The target, a Tyr recombinase domain-containing protein from Bacteroidota: MNIELIHRPKRYNPLPQVLSACEVTQIINVLENIKHKCMLSLIYSAGLRRSELLHMKIKDIDSQRMQLRILHSKGRKDRITPLSETALKLLRQYYLKYKPKDYLFEGQQGEQYSERSLALVLKNACLKAGIKKKVNLHMLRHSYATHLLEGGTDLRYIQELLGHKSSRTTEIYTHVSQKAINKIISPLDKLSIKIKGNEKI

The starting binder, a nanobody numbered sequentially along its chain: QLQLVESGGGLVQAGGSLRLSCTASGSPLVMGWFRQGPGKEREFVAYISMRSGSTYYADSVKGRFTISRDNAKNTLYLQMNSLKSEDTAVYYCAAYYLDGDDFYEVWGKGTRVTVSS

Backbone model:
Amino acid sequence: MNIELIHRPKRYNPLPQVLSACEVTQIINVLENIKHKCMLSLIYSAGLRRSELLHMKIKDIDSQRMQLRILHSKGRKDRITPLSETALKLLRQYYLKYKPKDYLFEGQQGEQYSERSLALVLKNACLKAGIKKKVNLHMLRHSYATHLLEGGTDLRYIQELLGHKSSRTTEIYTHVSQKAINKIISPLDKLSIKIKGNEKI
Amino acid sequence: QLQLVESGGGLVQAGGSLRLSCTASGSPLVMGWFRQGPGKEREFVAYISMRSGSTYYADSVKGRFTISRDNAKNTLYLQMNSLKSEDTAVYYCAAYYLDGDDFYEVWGKGTRVTVSS
């Protein structure tokens, strides 16, 4: 099935599309709705897949250990990633306003927030921010990984943070410890994200 | 299959200079240099983003080593100045790729740098 993809002819390929830190900042900062701001910030802060964000529950956030538990849907073990300080501040404002009961991000009837609505949040944020190129949620996750890599984080730690393994890596590294993972600083914490003071609502 | 080709290693007197180069195939996001001295673990030396040109250096080489790129030749350079005996090591080029959701790394075979006192 995928043999043709493996033997793809050599062609002119542009560099993979990744958002700059400035573009991520602009996308997040134009969002006025705290729920929407938290969703996109959390994806970027921890390199989440769309499904991982939408399945996330309040109990998966551990503010005492500063950890985020990410559940995998199909036979893979859960992973633990550092909770961004910026994300936590946003989540506290979100919690005070929306008071979710089970899913971290609820639809109008308390169900899981929809994939279609999340895609529209991103599309509308990009339009409001003046981002001309087409942006999808994969690009936020890719930008997380790339920004960590550019900041000197070893790719093996990044693969663990993403819940990703690759057969194309040409050298097998030794064990990646959870202690080392816990010390990695989310690239979201390096951005100038607008965080409102006391909510009047 | 992706390949990295390193060159420029050799013997140099302390205080001298060498320039290492590494040519990569494809379109890596980031390239970098690592080194492994005798009896030591491999250590990071420097990274450069192929997208932006942003650089990051280990403290032990900051101010003495300069990483750079030539995107037209898909080539990474490491200019090593004010060399010390502590810089004696095998130097490895590494390239980091994203293809779809697949992040992976490719390593060169290494080039030996020996700094004599």

The site joins a helical surface, with nonpolar Ala145, Leu149, Leu155 and Leu162 beside His142, to loops around Pro16 and Lys165. Below, replaced residues are always the binder's, and their contact partners the target's. Structures and outcomes alike are computed predictions, with no measured affinities behind them. Each step is compared with the baseline, the best design so far.

We begin with phenylalanine in place of Val30, and the predicted effect is neutral. Valine touches target Leu149, while the ring also reaches Leu155 and Ile158. However, the binder shifts and its Arg42 and Arg51 lose salt bridges, perhaps cancelling the gain. Valine stays.

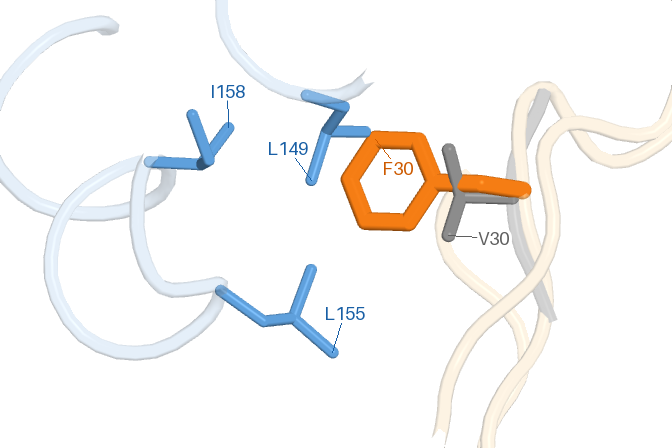
Phenylalanine (orange) in place of Val30 (gray, overlaid on the new pose), with target Leu149, Leu155 and Ile158 in blue. Here and below, any dashes link polar atoms that lie close in one sampled model; some don't hold up in repeat predictions, and the text doesn't count them.

Threonine in place of Pro28 has a negative predicted effect. Proline only grazes target Leu15, yet the variant cannot be placed reliably. Proline's rigidity may help shape the binder's loop.

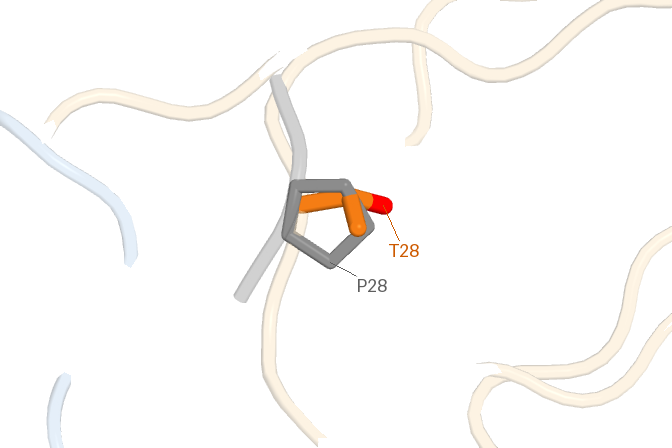
Threonine in place of Pro28, overlaid on the baseline pose.

With leucine in place of Met50, the predicted effect is negative. The binding arrangement becomes uncertain, which methionine's faint contact with target Leu15 does not explain.

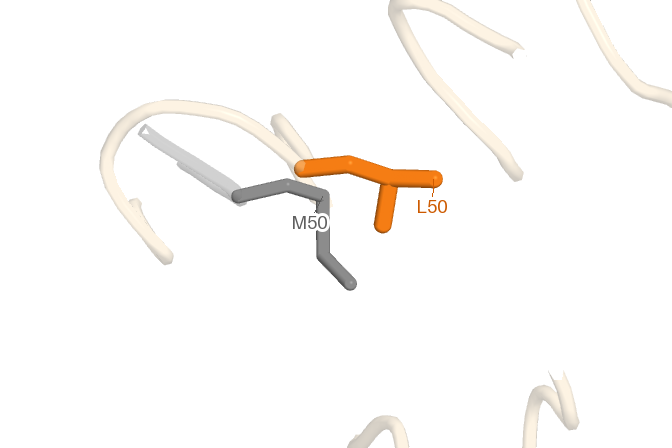
Leucine in place of Met50.

The next step puts asparagine in place of Asp102, tyrosine in place of Phe103 and methionine in place of Tyr104. Its predicted effect is negative, and no dependable pose emerges. In the baseline, Asp102 pairs with target Arg168, Tyr104 rests against that arginine, and Phe103 lies on the helical surface. Losing the charge or burying a hydroxyl could each be costly.

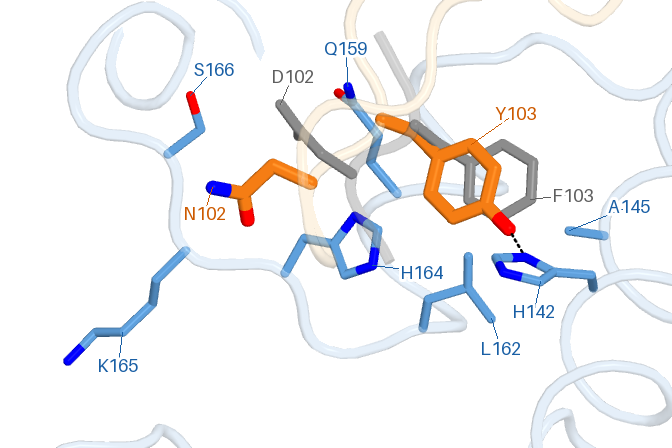
Tyrosine in place of Phe103 and asparagine in place of Asp102, near target His142, Leu162 and His164.

Valine in place of Ser27, glutamate in place of Asp102 and tyrosine in place of Phe103 together give a negative predicted effect, again with an uncertain pose. Valine lacks the hydroxyl that bonds to the backbone of target Asn13, and glutamate may be too long to copy aspartate's bonds to His164 and Ser166. Tyrosine recurs here, but is never tested alone.

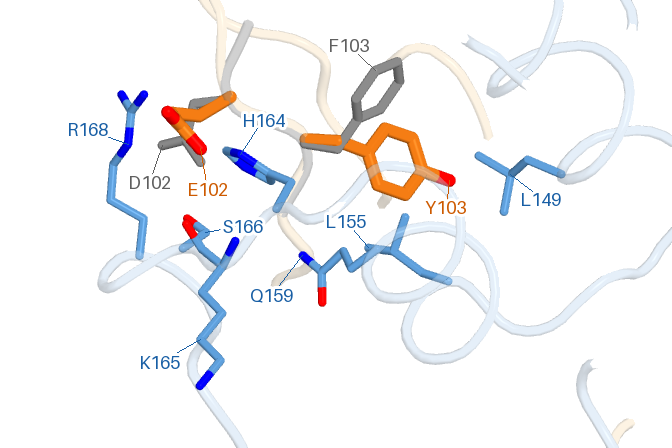
Tyrosine in place of Phe103 and glutamate in place of Asp102, overlaid on the baseline pose near target Gln159, His164 and Arg168.

Now take asparagine in place of Ser54, tryptophan in place of Tyr96 and phenylalanine in place of Leu98. The predicted effect is strongly positive, and this becomes the baseline. Where leucine met target Pro16 and His142, Phe98 covers His142, Ala145 and Leu162, a patch that plausibly suits a broad ring. Trp96 keeps tyrosine's contact with Leu155, and Asn54 merely brushes Glu150. The pose also shifts, bringing binder Asp101 against target Arg49 and Arg141. Credit belongs to the replacements as a group.

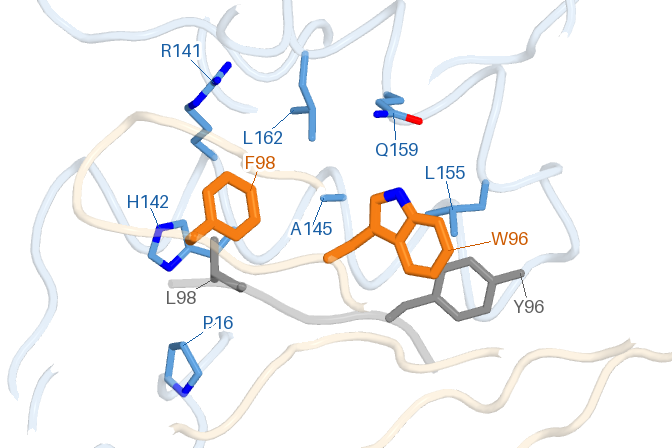
Phenylalanine in place of Leu98 and tryptophan in place of Tyr96, with target His142, Ala145, Leu155 and Leu162.

For threonine in place of Pro28, tyrosine in place of Arg51 and leucine in place of Phe103, the predicted effect is strongly negative. In a shifted pose, Thr28 hardly engages the target. Tyr51 still touches Val18 but loses arginine's contact with Leu15 and hydrogen bond to the Pro16 backbone, while the smaller Leu103 no longer reaches Leu155. Any of these losses may matter.

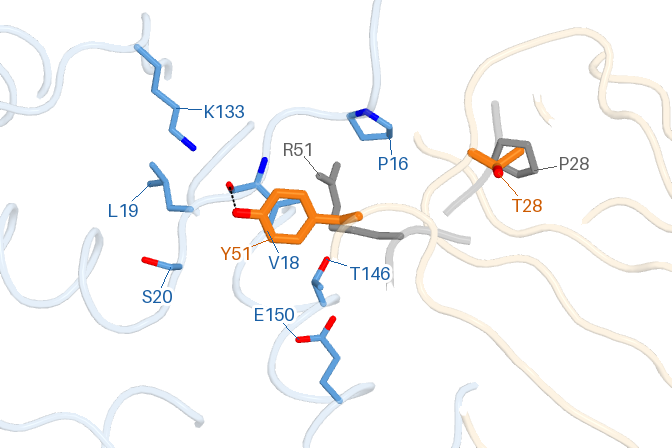
Tyrosine in place of Arg51 and threonine in place of Pro28, near target Pro16, Val18 and Glu150.

Combining threonine in place of Pro28, arginine in place of Asn54 and proline in place of Tyr104 has a large negative predicted effect. No trustworthy pose remains. Of the old residues, only Tyr104 makes substantial contact, with target Lys165; proline removes that aromatic ring and may distort the loop.

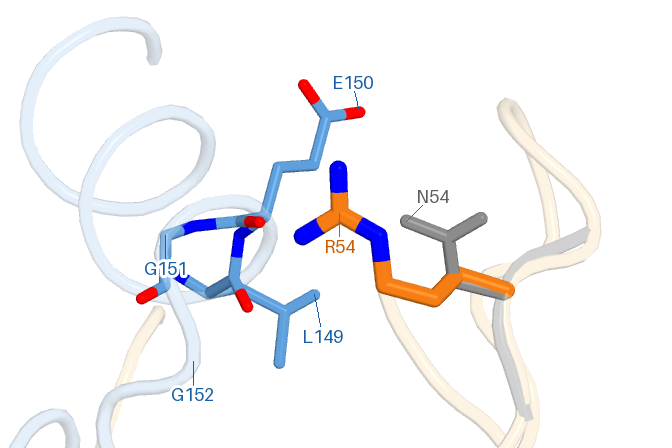
Arginine in place of Asn54, overlaid on the baseline pose near target Glu150 and Gly151.

With glutamate in place of Tyr104, the predicted effect is positive. Tyrosine simply leans on target Lys165, whereas glutamate forms a salt bridge with it. Charge pairing is the likely benefit, and Glu104 joins the baseline.

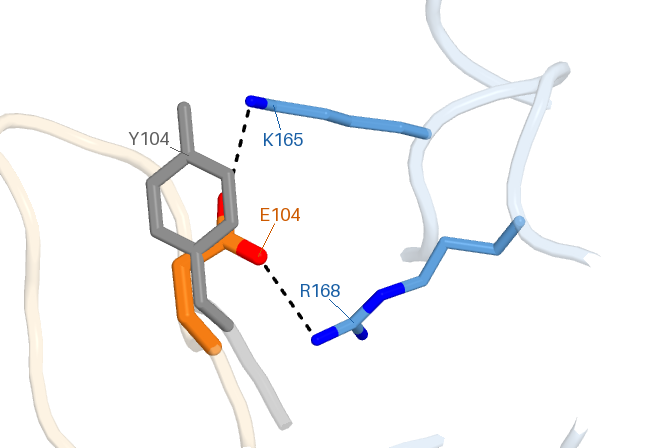
Glutamate in place of Tyr104, with target Lys165 and Arg168.

Threonine in place of Phe98 has a strongly negative predicted effect. The ring spans target Arg141, His142, Ala145 and Leu162, and without it the binder finds no convincing position. A small polar side chain probably cannot fill that space, which suggests that Phe98 is an anchor.

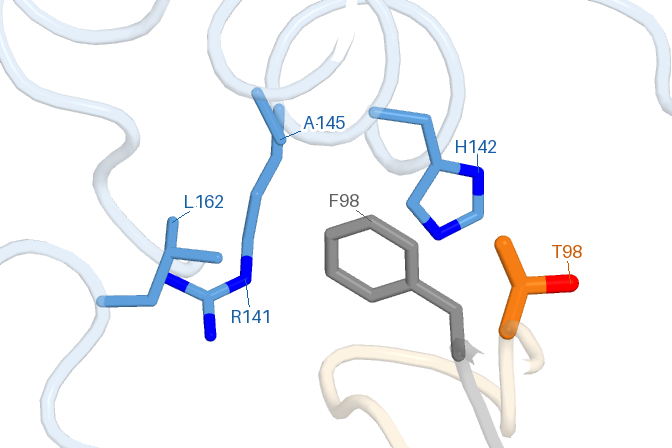
Threonine in place of Phe98, with target Arg141, His142, Ala145 and Leu162.

Consider leucine in place of Arg51, tryptophan in place of Phe103 and glutamine in place of Glu104. Here the predicted effect is strongly negative. Leucine gives up the hydrogen bond to target Pro16, tryptophan trades Leu155 for Ile158, and uncharged glutamine loses the salt bridge to Lys165. Their separate costs are unknown.

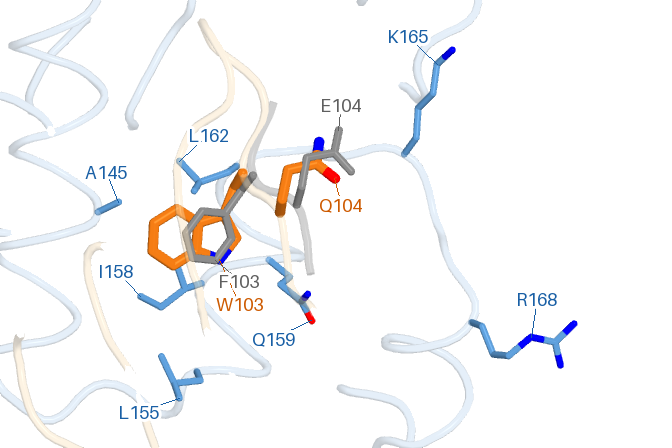
Tryptophan in place of Phe103 and glutamine in place of Glu104, with target Leu155, Ile158 and Lys165.

Phenylalanine in place of Pro28, isoleucine in place of Leu29 and valine in place of Ser49 leave the prediction essentially unchanged. Positions 28 and 29 make only glancing contact, and valine meets target Leu149 as serine does. Proline thus appears dispensable in this combination, but the baseline stands.

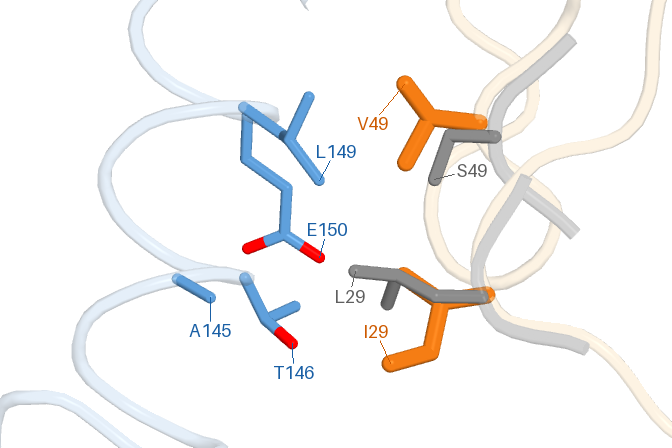
Isoleucine in place of Leu29 and valine in place of Ser49, near target Thr146 and Leu149.

The predicted effect of proline in place of Asn54, tyrosine in place of Trp96 and histidine in place of Phe98 is strongly negative. The pose is unresolved. Tryptophan had rested on target Leu155 and Gln159, and histidine may be too polar for phenylalanine's patch, though a backbone effect from proline cannot be excluded.

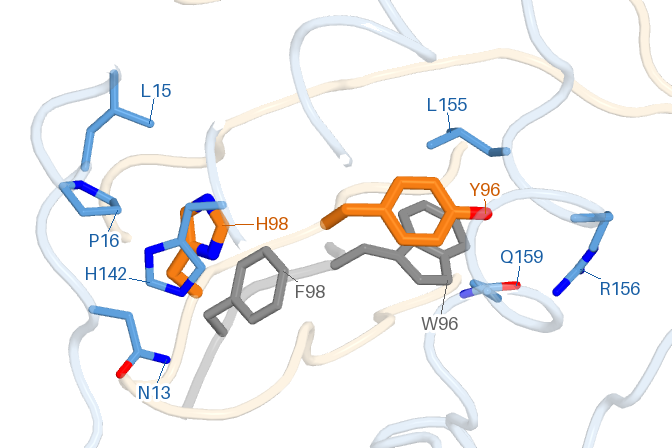
Histidine in place of Phe98 and tyrosine in place of Trp96, near target His142, Leu155 and Gln159.

Isoleucine in place of Ser27 is neutral in its predicted effect. A hydrogen bond to target Asn13 and contact with Pro14 give way to packing against Leu15, apparently an even exchange. Serine is retained.

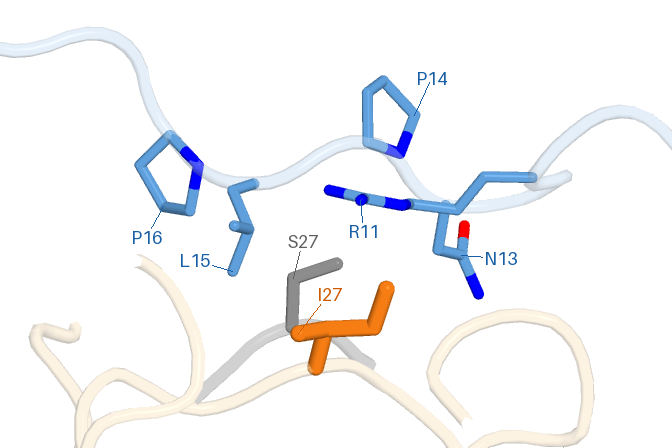
Isoleucine in place of Ser27, with target Asn13, Pro14 and Leu15.

For phenylalanine in place of Leu29, the predicted effect is positive. Leucine scarcely reaches target Ala145, Thr146 and Leu149, while the larger ring settles against them all. Better filling seems to outweigh some lost packing elsewhere, consistent with isoleucine also falling short of this surface. Phe29 is kept.

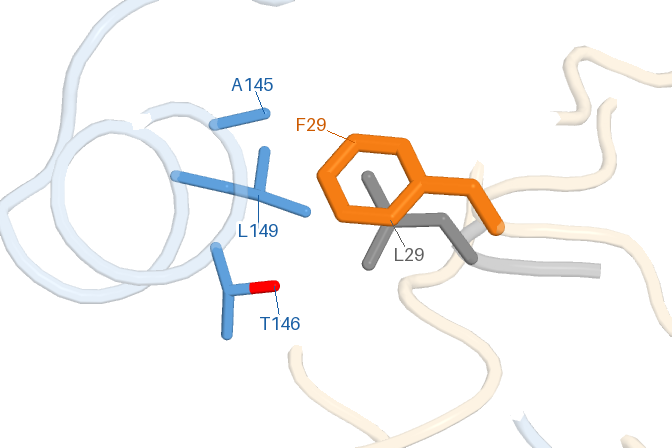
Phenylalanine in place of Leu29, with target Ala145, Thr146 and Leu149.

The best design overall carries Phe29, Asn54, Trp96, Phe98 and Glu104, has a confidently modelled interface, and is predicted to bind far better than the start: QLQLVESGGGLVQAGGSLRLSCTASGSPFVMGWFRQGPGKEREFVAYISMRSGNTYYADSVKGRFTISRDNAKNTLYLQMNSLKSEDTAVYYCAAWYFDGDDFEEVWGKGTRVTVSS

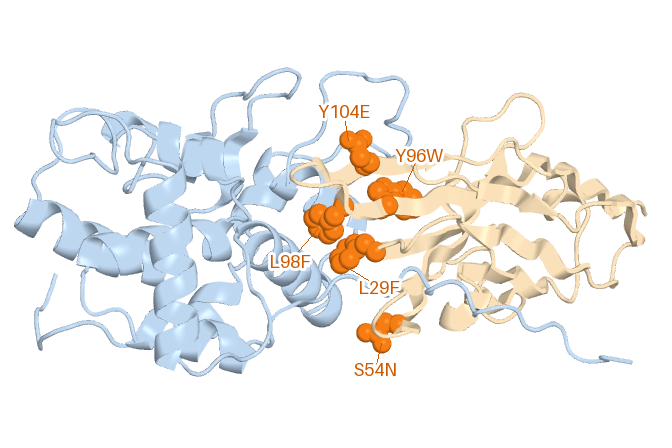
The final complex, with the target pale blue, the binder pale orange and the changed side chains as orange spheres.

For this target, the predictions favor aromatic side chains across the helical surface. Single replacements support phenylalanine at binder positions 29 and 98; support for Trp96 and Phe103 comes only from contacts and combined steps. Around this core, they favor matched polar groups: Glu104 facing target Lys165, Arg51 bonding to the backbone of target Pro16 and, in the final model, Asp102 pairing with target Arg49 and Arg76. They disfavor a small or polar residue at 98, and combinations that strip away these polar links. Extra bulk at 30 brings no predicted gain, so size seems most useful where it fills a gap without costing salt bridges.